# Fitting a Nanobody to a Greasy Strand Edge and a Glycine-Rich Loop

The target here is a bacterial cysteine dioxygenase, and the site poses two chemical problems at once. Its strands offer greasy side chains, among them Val78, Leu80, Leu135, Val143 and Tyr144. Beside them runs a loop, Gly103 to Gly107, with little side chain to grip but plenty of polar backbone, and with charged neighbours in Arg100, Arg106 and Asp108. A binder needs oily surface for the first and polar groups for the second.

The binder is a nanobody, which touches this site mainly through its second and third binding loops, CDR2 and CDR3. Both the structures and the verdicts on binding come from computed models of the complex, not from laboratory measurements. Residues are numbered sequentially along each chain, not by an antibody scheme.

Target sequence: MLSKWLFAVSARLPCRRIDRAPGKRYLERYFVGQLFGCRAYLHRFVDADRDEETHDHPFSAVAVCLAGGYDEERLTHVDLPGAPKMVLRKIRPGSINRIRGGGLGRGDFHRIVAAKPETWTFFLHGPRVSSWGFLRSLSSVVVYVHYREVVRAVPPPFDGATLPDWELRAPLGRDADRAPFGGCQ

Starting nanobody, the first template: QVQLQESGGGLVQAGGSLRLSCTVSGRTSSDYIMGWFRQAAGKGREFVAAMRWSSGSTYHTDSVKGRFTISKDSAKNTMYLQMNSLKPEDTAVYYCAHQPVNRYGLIVLEELNWGQGTQVTVSS

## 1. Arg103, Tyr104 and Leu106

Is binding gained or reduced with R103L + Y104F + L106I, all in CDR3? Reduced, and by a large margin, in the prediction. In the template, Arg103 forms a salt bridge with the target's Asp108, Tyr104 hydrogen-bonds to the backbone of Gly107, and Leu106 lies against Phe109, Leu135 and Tyr144. The model gives no reliable placement for the mutant, so its new contacts can't be read. One inference is that uncharged leucine can't replace the salt bridge, though three replacements share the result. The template stays.

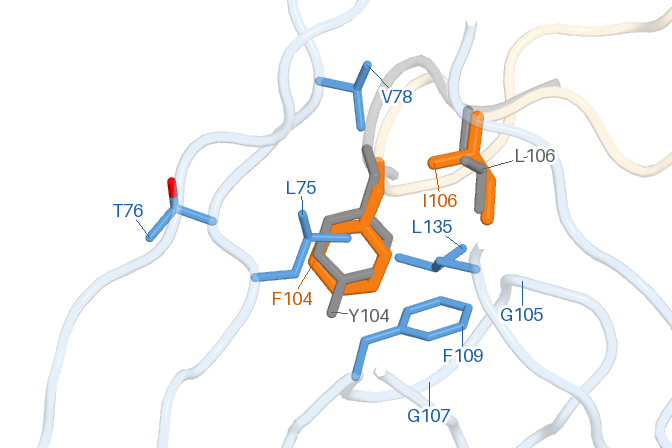
Y104F and L106I in close-up, with the old side chains gray, the new ones orange and target residues including Leu75, Phe109 and Leu135 blue. Dashes in these pictures mark polar contacts in a single prediction; a bond that most other predictions lack is treated as absent in the text.

## 2. Gly105 and Glu111

Is the predicted binding lower or higher after G105P + E111D, both in CDR3? Neither; it is essentially the same. The binder's Gly105 makes only slight contact with the target's Val78, while Pro105 rests on Val78 and Asp79. Asp111 keeps the salt bridge that Glu111 makes with the target's Arg106, presumably because both carry a negative charge. Elsewhere, Tyr59 and Thr61 lose their hydrogen bonds to target backbone, and Arg103 gains one to Gly107. The template is kept.

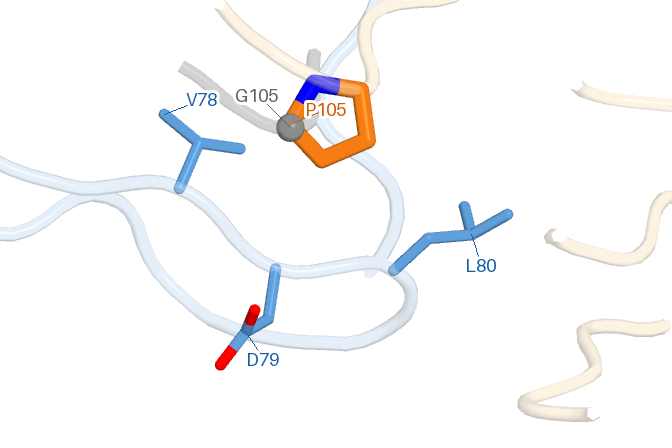
G105P in close-up, with the target's Val78, Asp79 and Leu80.

## 3. Ser57 and Leu109

How does the S57N + L109Y mutant stack up against the template on binding? Behind it, according to the model. Ser57, in CDR2, only grazes the target's Leu80. Leu109, in CDR3, sits against Leu138 and Val143, a wholly greasy pair. No trustworthy pose emerges for the mutant. Tyrosine brings extra bulk and a polar hydroxyl to that greasy spot, which may be part of the trouble, but the pair can't be separated. The template is unchanged.

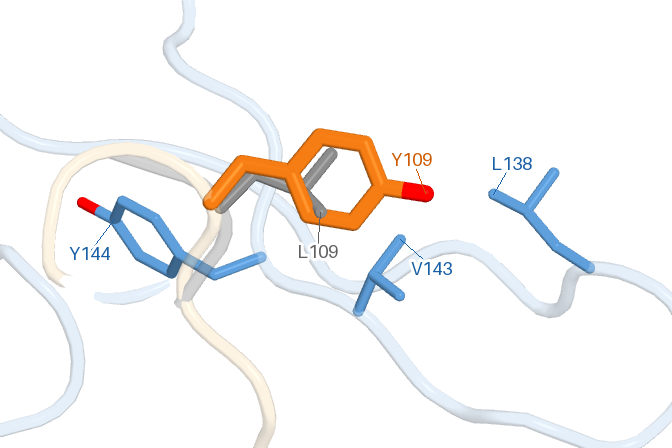
L109Y in close-up, with the target's Leu138, Val143 and Tyr144.

## 4. Tyr104 and Ile107

Is binding gained or reduced with Y104R + I107F, both in CDR3? Reduced, with a large predicted drop. Tyr104 touches the target's Leu75, Thr76, His77 and Phe109 and pairs backbone to backbone with Val78. Ile107 lies on Val143 and pairs in the same way with Tyr144. The mutant's position is too uncertain to show what replaces these contacts. Phenylalanine is bulkier than isoleucine and may not suit the space at 107, but the result belongs to both replacements. The template carries on as it was.

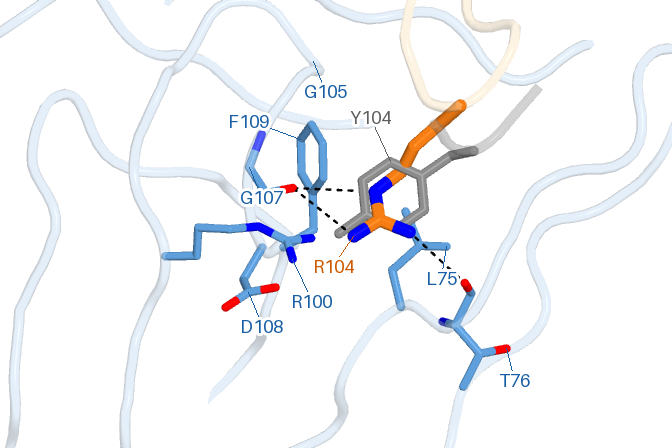
Y104R in close-up, with target residues including Leu75, Arg100, Gly107 and Asp108.

## 5. Tyr104 and Leu109

Is the predicted binding lower or higher after Y104F + L109E? Lower, and by a lot. Y104F removes only a hydroxyl, the group through which Tyr104 can hydrogen-bond to the backbone of the target's Gly107. L109E is more drastic, putting a negative charge where leucine meets Leu138 and Val143. The modelled pose is unreliable, so the reason must be inferred: a charge is costly to bury among greasy side chains. How much Y104F contributes is unknown. The template holds.

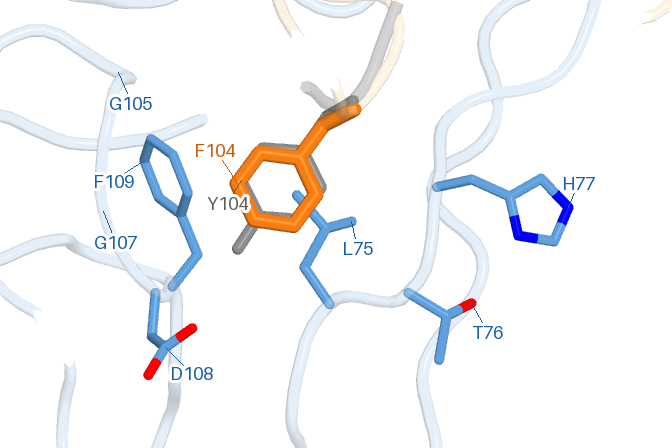
Y104F in close-up, with target residues including Leu75, His77, Gly107 and Phe109.

## 6. Arg52, Ser57 and Tyr59

How does the R52I + S57I + Y59N mutant, changed only in CDR2, stack up against the template? Far ahead of it, by the model's reckoning. Arg52 and Ser57 barely reach the target's Leu80; Ile52 now lies on Asp79 and Leu80, and Ile57 on Asp79. Tyr59 gives up its contacts with Pro81 and Val141, but Asn59 hydrogen-bonds to the backbone of both Leu80 and Ser140. In CDR3, Tyr104 and Gly105 gain backbone pairing with Asp79. Greasy side chains beside Leu80 plausibly help, though the three replacements are not tested apart. All three are carried forward in the new template.

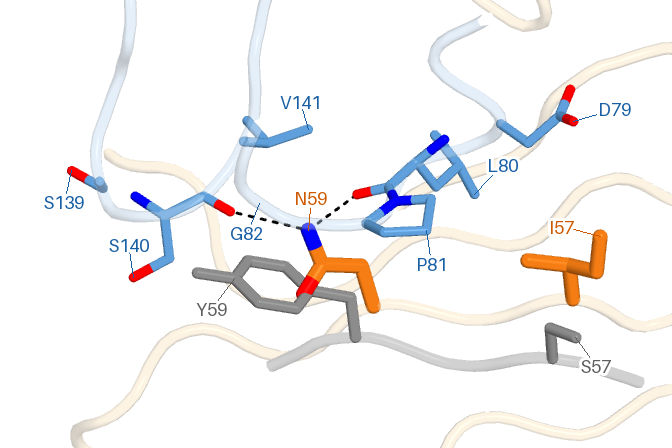
Y59N and S57I in close-up, with target residues including Asp79, Leu80, Pro81 and Ser140.

## 7. Arg103 and Val108

Is binding gained or reduced with R103N + V108P, both in CDR3? Reduced, and the predicted loss is large. Arg103 sits close to the target's Arg100, a like charge, yet it also has a salt bridge with Asp108 and a hydrogen bond to the backbone of Arg106. Val108 touches Leu104 and Tyr144. The mutant can't be placed with any certainty. Asparagine is polar but neutral, so it can't restore the salt bridge; that may matter, alongside whatever proline does at 108. The template stays.

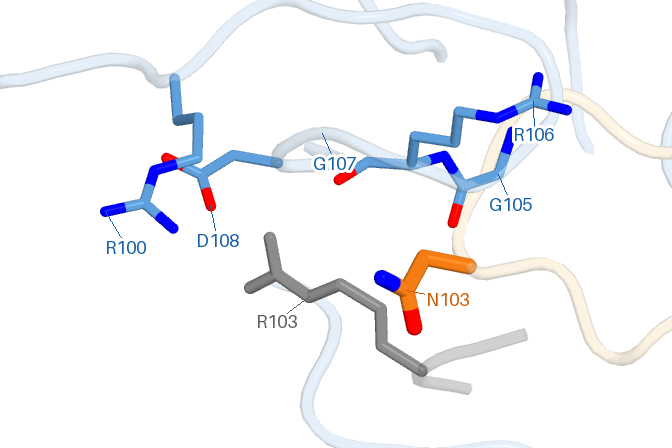
R103N laid onto the earlier design's pose, with the target's Arg100, Gly105, Arg106, Gly107 and Asp108.

## 8. Tyr104 and Glu110

Is the predicted binding lower or higher after Y104R + E110Y, both in CDR3? Higher, by a plain margin. Arg104 gives up Tyr104's contacts with the target's Thr76 and Phe109 and its backbone pairing with Val78 and Asp79, but keeps Leu75, Gly105 and the hydrogen bond to the backbone of Gly107. Glu110 touches Leu104, whereas Tyr110 lies against Tyr144 and His146. Aromatic surface beside those two rings is a likely benefit, though credit can't be divided. Both replacements join the template.

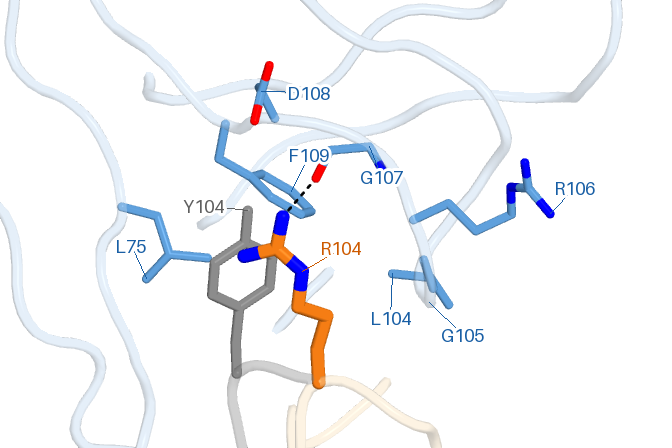
Y104R in close-up, with target residues including Leu75, Gly105, Gly107 and Asp108.

## 9. Ile57 and Ile107

How does the I57L + I107L mutant stack up against the template? Far behind it in the prediction. Ile57, in CDR2, rests on the target's Leu80. Ile107, in CDR3, touches Pro81, Gly82 and Val143 and pairs through its backbone with Tyr144. The mutant yields no dependable pose. Leucine matches isoleucine in size and greasiness, so neither property explains the drop; the different branching of the side chain may count at one or both positions. The template is retained.

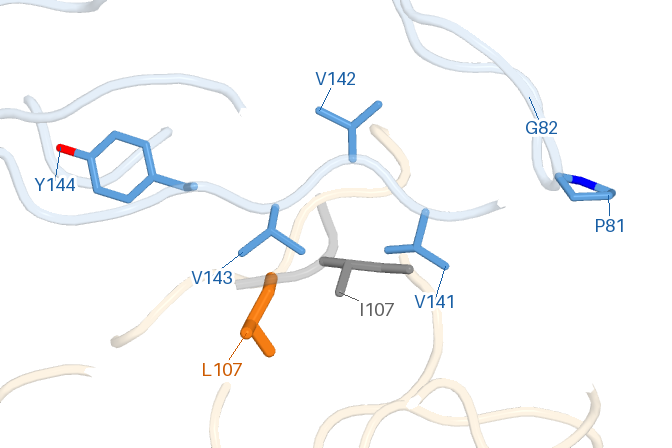
I107L in close-up, with target residues including Pro81, Gly82, Val143 and Tyr144.

## 10. Leu106 and Tyr110

Is binding gained or reduced with L106F + Y110H, both in CDR3? Reduced, by a wide computed margin. Yet Phe106 touches more of the target than Leu106 does, adding Gly105, Val142 and Tyr144 to Phe109 and Leu135. His110 keeps Tyr144 and gains Leu104 but loses His146. The whole binder also shifts, and Phe47 loses its backbone hydrogen bond to Ser139. The contact lists alone don't account for so large a drop. The template stands.

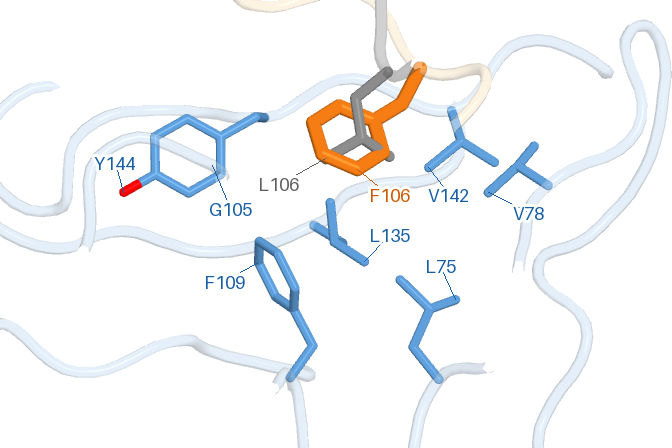
L106F in close-up, with target residues including Phe109, Leu135, Val142 and Tyr144.

## 11. Leu106 and Tyr110 again

Is the predicted binding lower or higher after L106Y + Y110D? Lower, again by a large margin. Leu106 meets the target's Phe109 and Leu135, and Tyr110 meets Tyr144 and His146. The model can't settle where the mutant sits. Aspartate is small, charged and not aromatic, so it can't supply the ring surface that Tyr110 offers; this is a reasonable inference, but L106Y may be just as responsible. The template is unaltered.

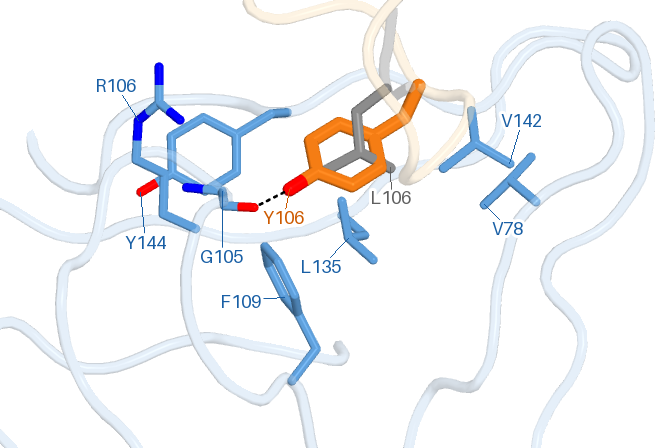
L106Y in close-up, with target residues including Val78, Phe109, Leu135 and Tyr144.

## 12. Arg104 and Tyr110

How does the R104F + Y110D mutant stack up against the template? Behind it, the model suggests. Phe104 touches the target's Leu75, Thr76 and Phe109 and regains backbone pairing with Val78 and Asp79, but the hydrogen bond from Arg104 to the backbone of Gly107 is gone. Asp110 scarcely meets His146. Ile107 also loses Pro81 and Gly82, and Leu109 loses Val145. Losing polar reach at 104 and aromatic surface at 110 fits the result, without showing which matters more. The template remains.

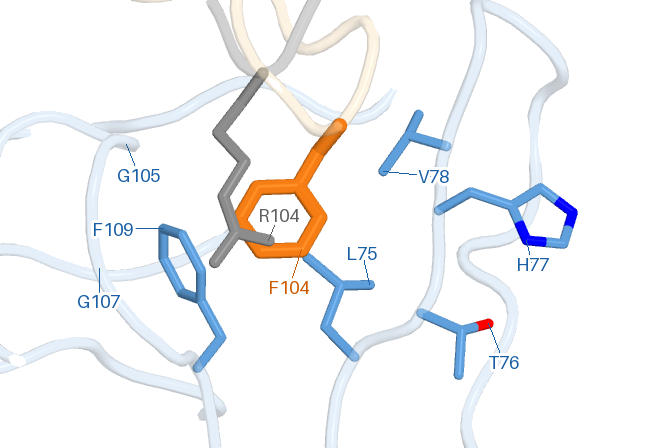
R104F in close-up, with target residues including Leu75, Val78, Gly107 and Phe109.

## 13. Gly105 and Tyr110

Is binding gained or reduced with G105Y + Y110V, both in CDR3? Reduced, with a large predicted loss. The binder's Gly105 lies near the target's Val78 with little contact, and Tyr110 covers Tyr144 and His146. The mutant has no well-defined pose. Tyrosine is far larger than glycine and may not fit at 105, while valine removes the aromatic ring at 110; either could be at fault. The template is kept.

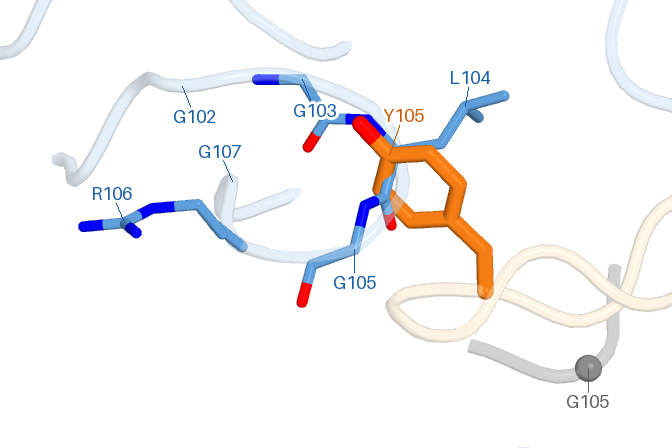
G105Y laid onto the earlier design's pose, with target residues including Gly103, Leu104, Gly105 and Arg106.

## 14. Met51 and Ile52

Is the predicted binding lower or higher after M51G + I52S, both in CDR2? Higher, by a plain margin. Met51 and Gly51 alike make only slight contact with the target's Pro81, and Ser52 touches it less than Ile52 does. The gains lie in CDR3: Arg104 adds hydrogen bonds to the backbone of Leu104 and Gly105, and Arg103 rests on Leu104. These new polar contacts may outweigh the lost greasy ones, though how the CDR2 changes bring them about is unclear. Both replacements enter the template.

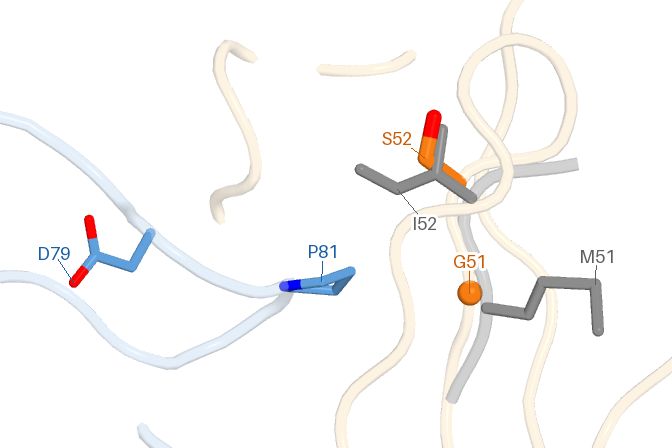
I52S and M51G in close-up, with the target's Asp79 and Pro81.

## 15. Ser52, Leu106 and Glu111

How does the S52L + L106W + E111D mutant stack up against the template? Far behind it, as computed. Ser52, in CDR2, and Glu111, in CDR3, barely meet the target's Pro81 and Leu104 respectively. Leu106 has more to lose, lying on Val78 and Phe109. No reliable pose is available. Tryptophan is much bulkier than leucine and may not fit at 106, but three replacements changed together. The template stays.

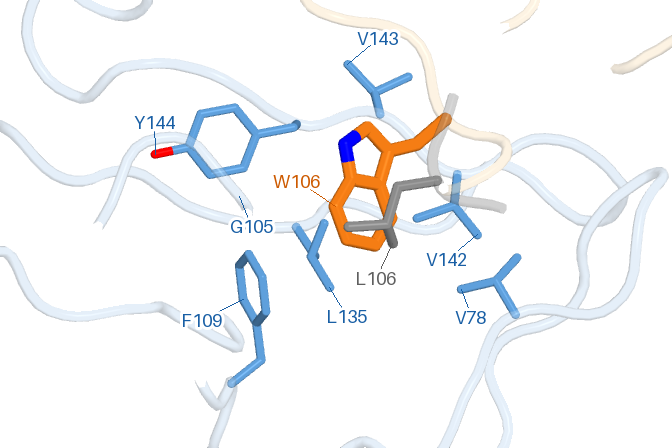
L106W in close-up, with target residues including Val78, Phe109, Leu135 and Tyr144.

## The design that results

The best design overall is the mutant from section 14, carrying M51G + R52S + S57I + Y59N + Y104R + E110Y relative to the start. It is predicted to bind far better than the starting nanobody.

Final nanobody: QVQLQESGGGLVQAGGSLRLSCTVSGRTSSDYIMGWFRQAAGKGREFVAAGSWSSGITNHTDSVKGRFTISKDSAKNTMYLQMNSLKPEDTAVYYCAHQPVNRRGLIVLYELNWGQGTQVTVSS

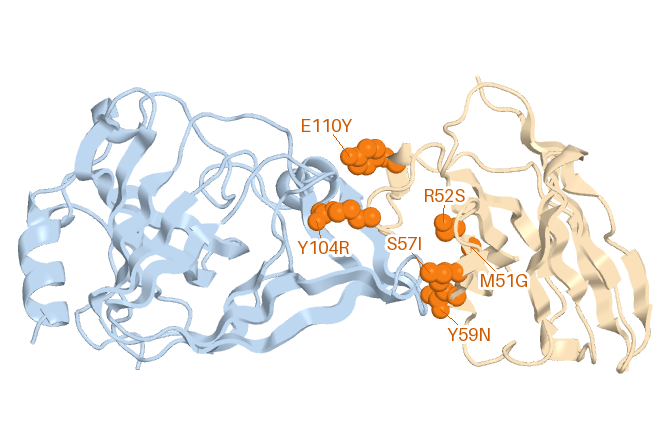
The whole final complex, with the target pale blue, the binder pale orange and the side chains that differ from the start shown as orange spheres.

## What this target wants from a binder

The predictions favor a greasy CDR3 core: Leu106 on Val78 and Phe109, Ile107 on Pro81 and Val143, and Leu109 on Val143 and Val145. Every replacement tried at these three positions accompanies a loss, even isoleucine for leucine or the reverse, so they are best left alone. Each was tested alongside other changes, however, so the doubt remains.

At 110 they favor an aromatic tyrosine against Tyr144 and His146; mutants with histidine, aspartate or valine there all fall behind. At 104, arginine suits the loop's exposed backbone, but it appears in both a losing and a winning pair, so its partners matter. Arg103 is worth keeping, since neither neutral replacement comes through. At 105, stay small: proline is tolerated, while tyrosine sits in a losing pair.

In CDR2, the predictions favor isoleucine at 57 beside Leu80 and asparagine at 59 for hydrogen bonds to target backbone. Position 52 accepts isoleucine and then serine. Above all, avoid placing charge among the greasy strand residues, and don't take a longer list of contacts as proof of better binding.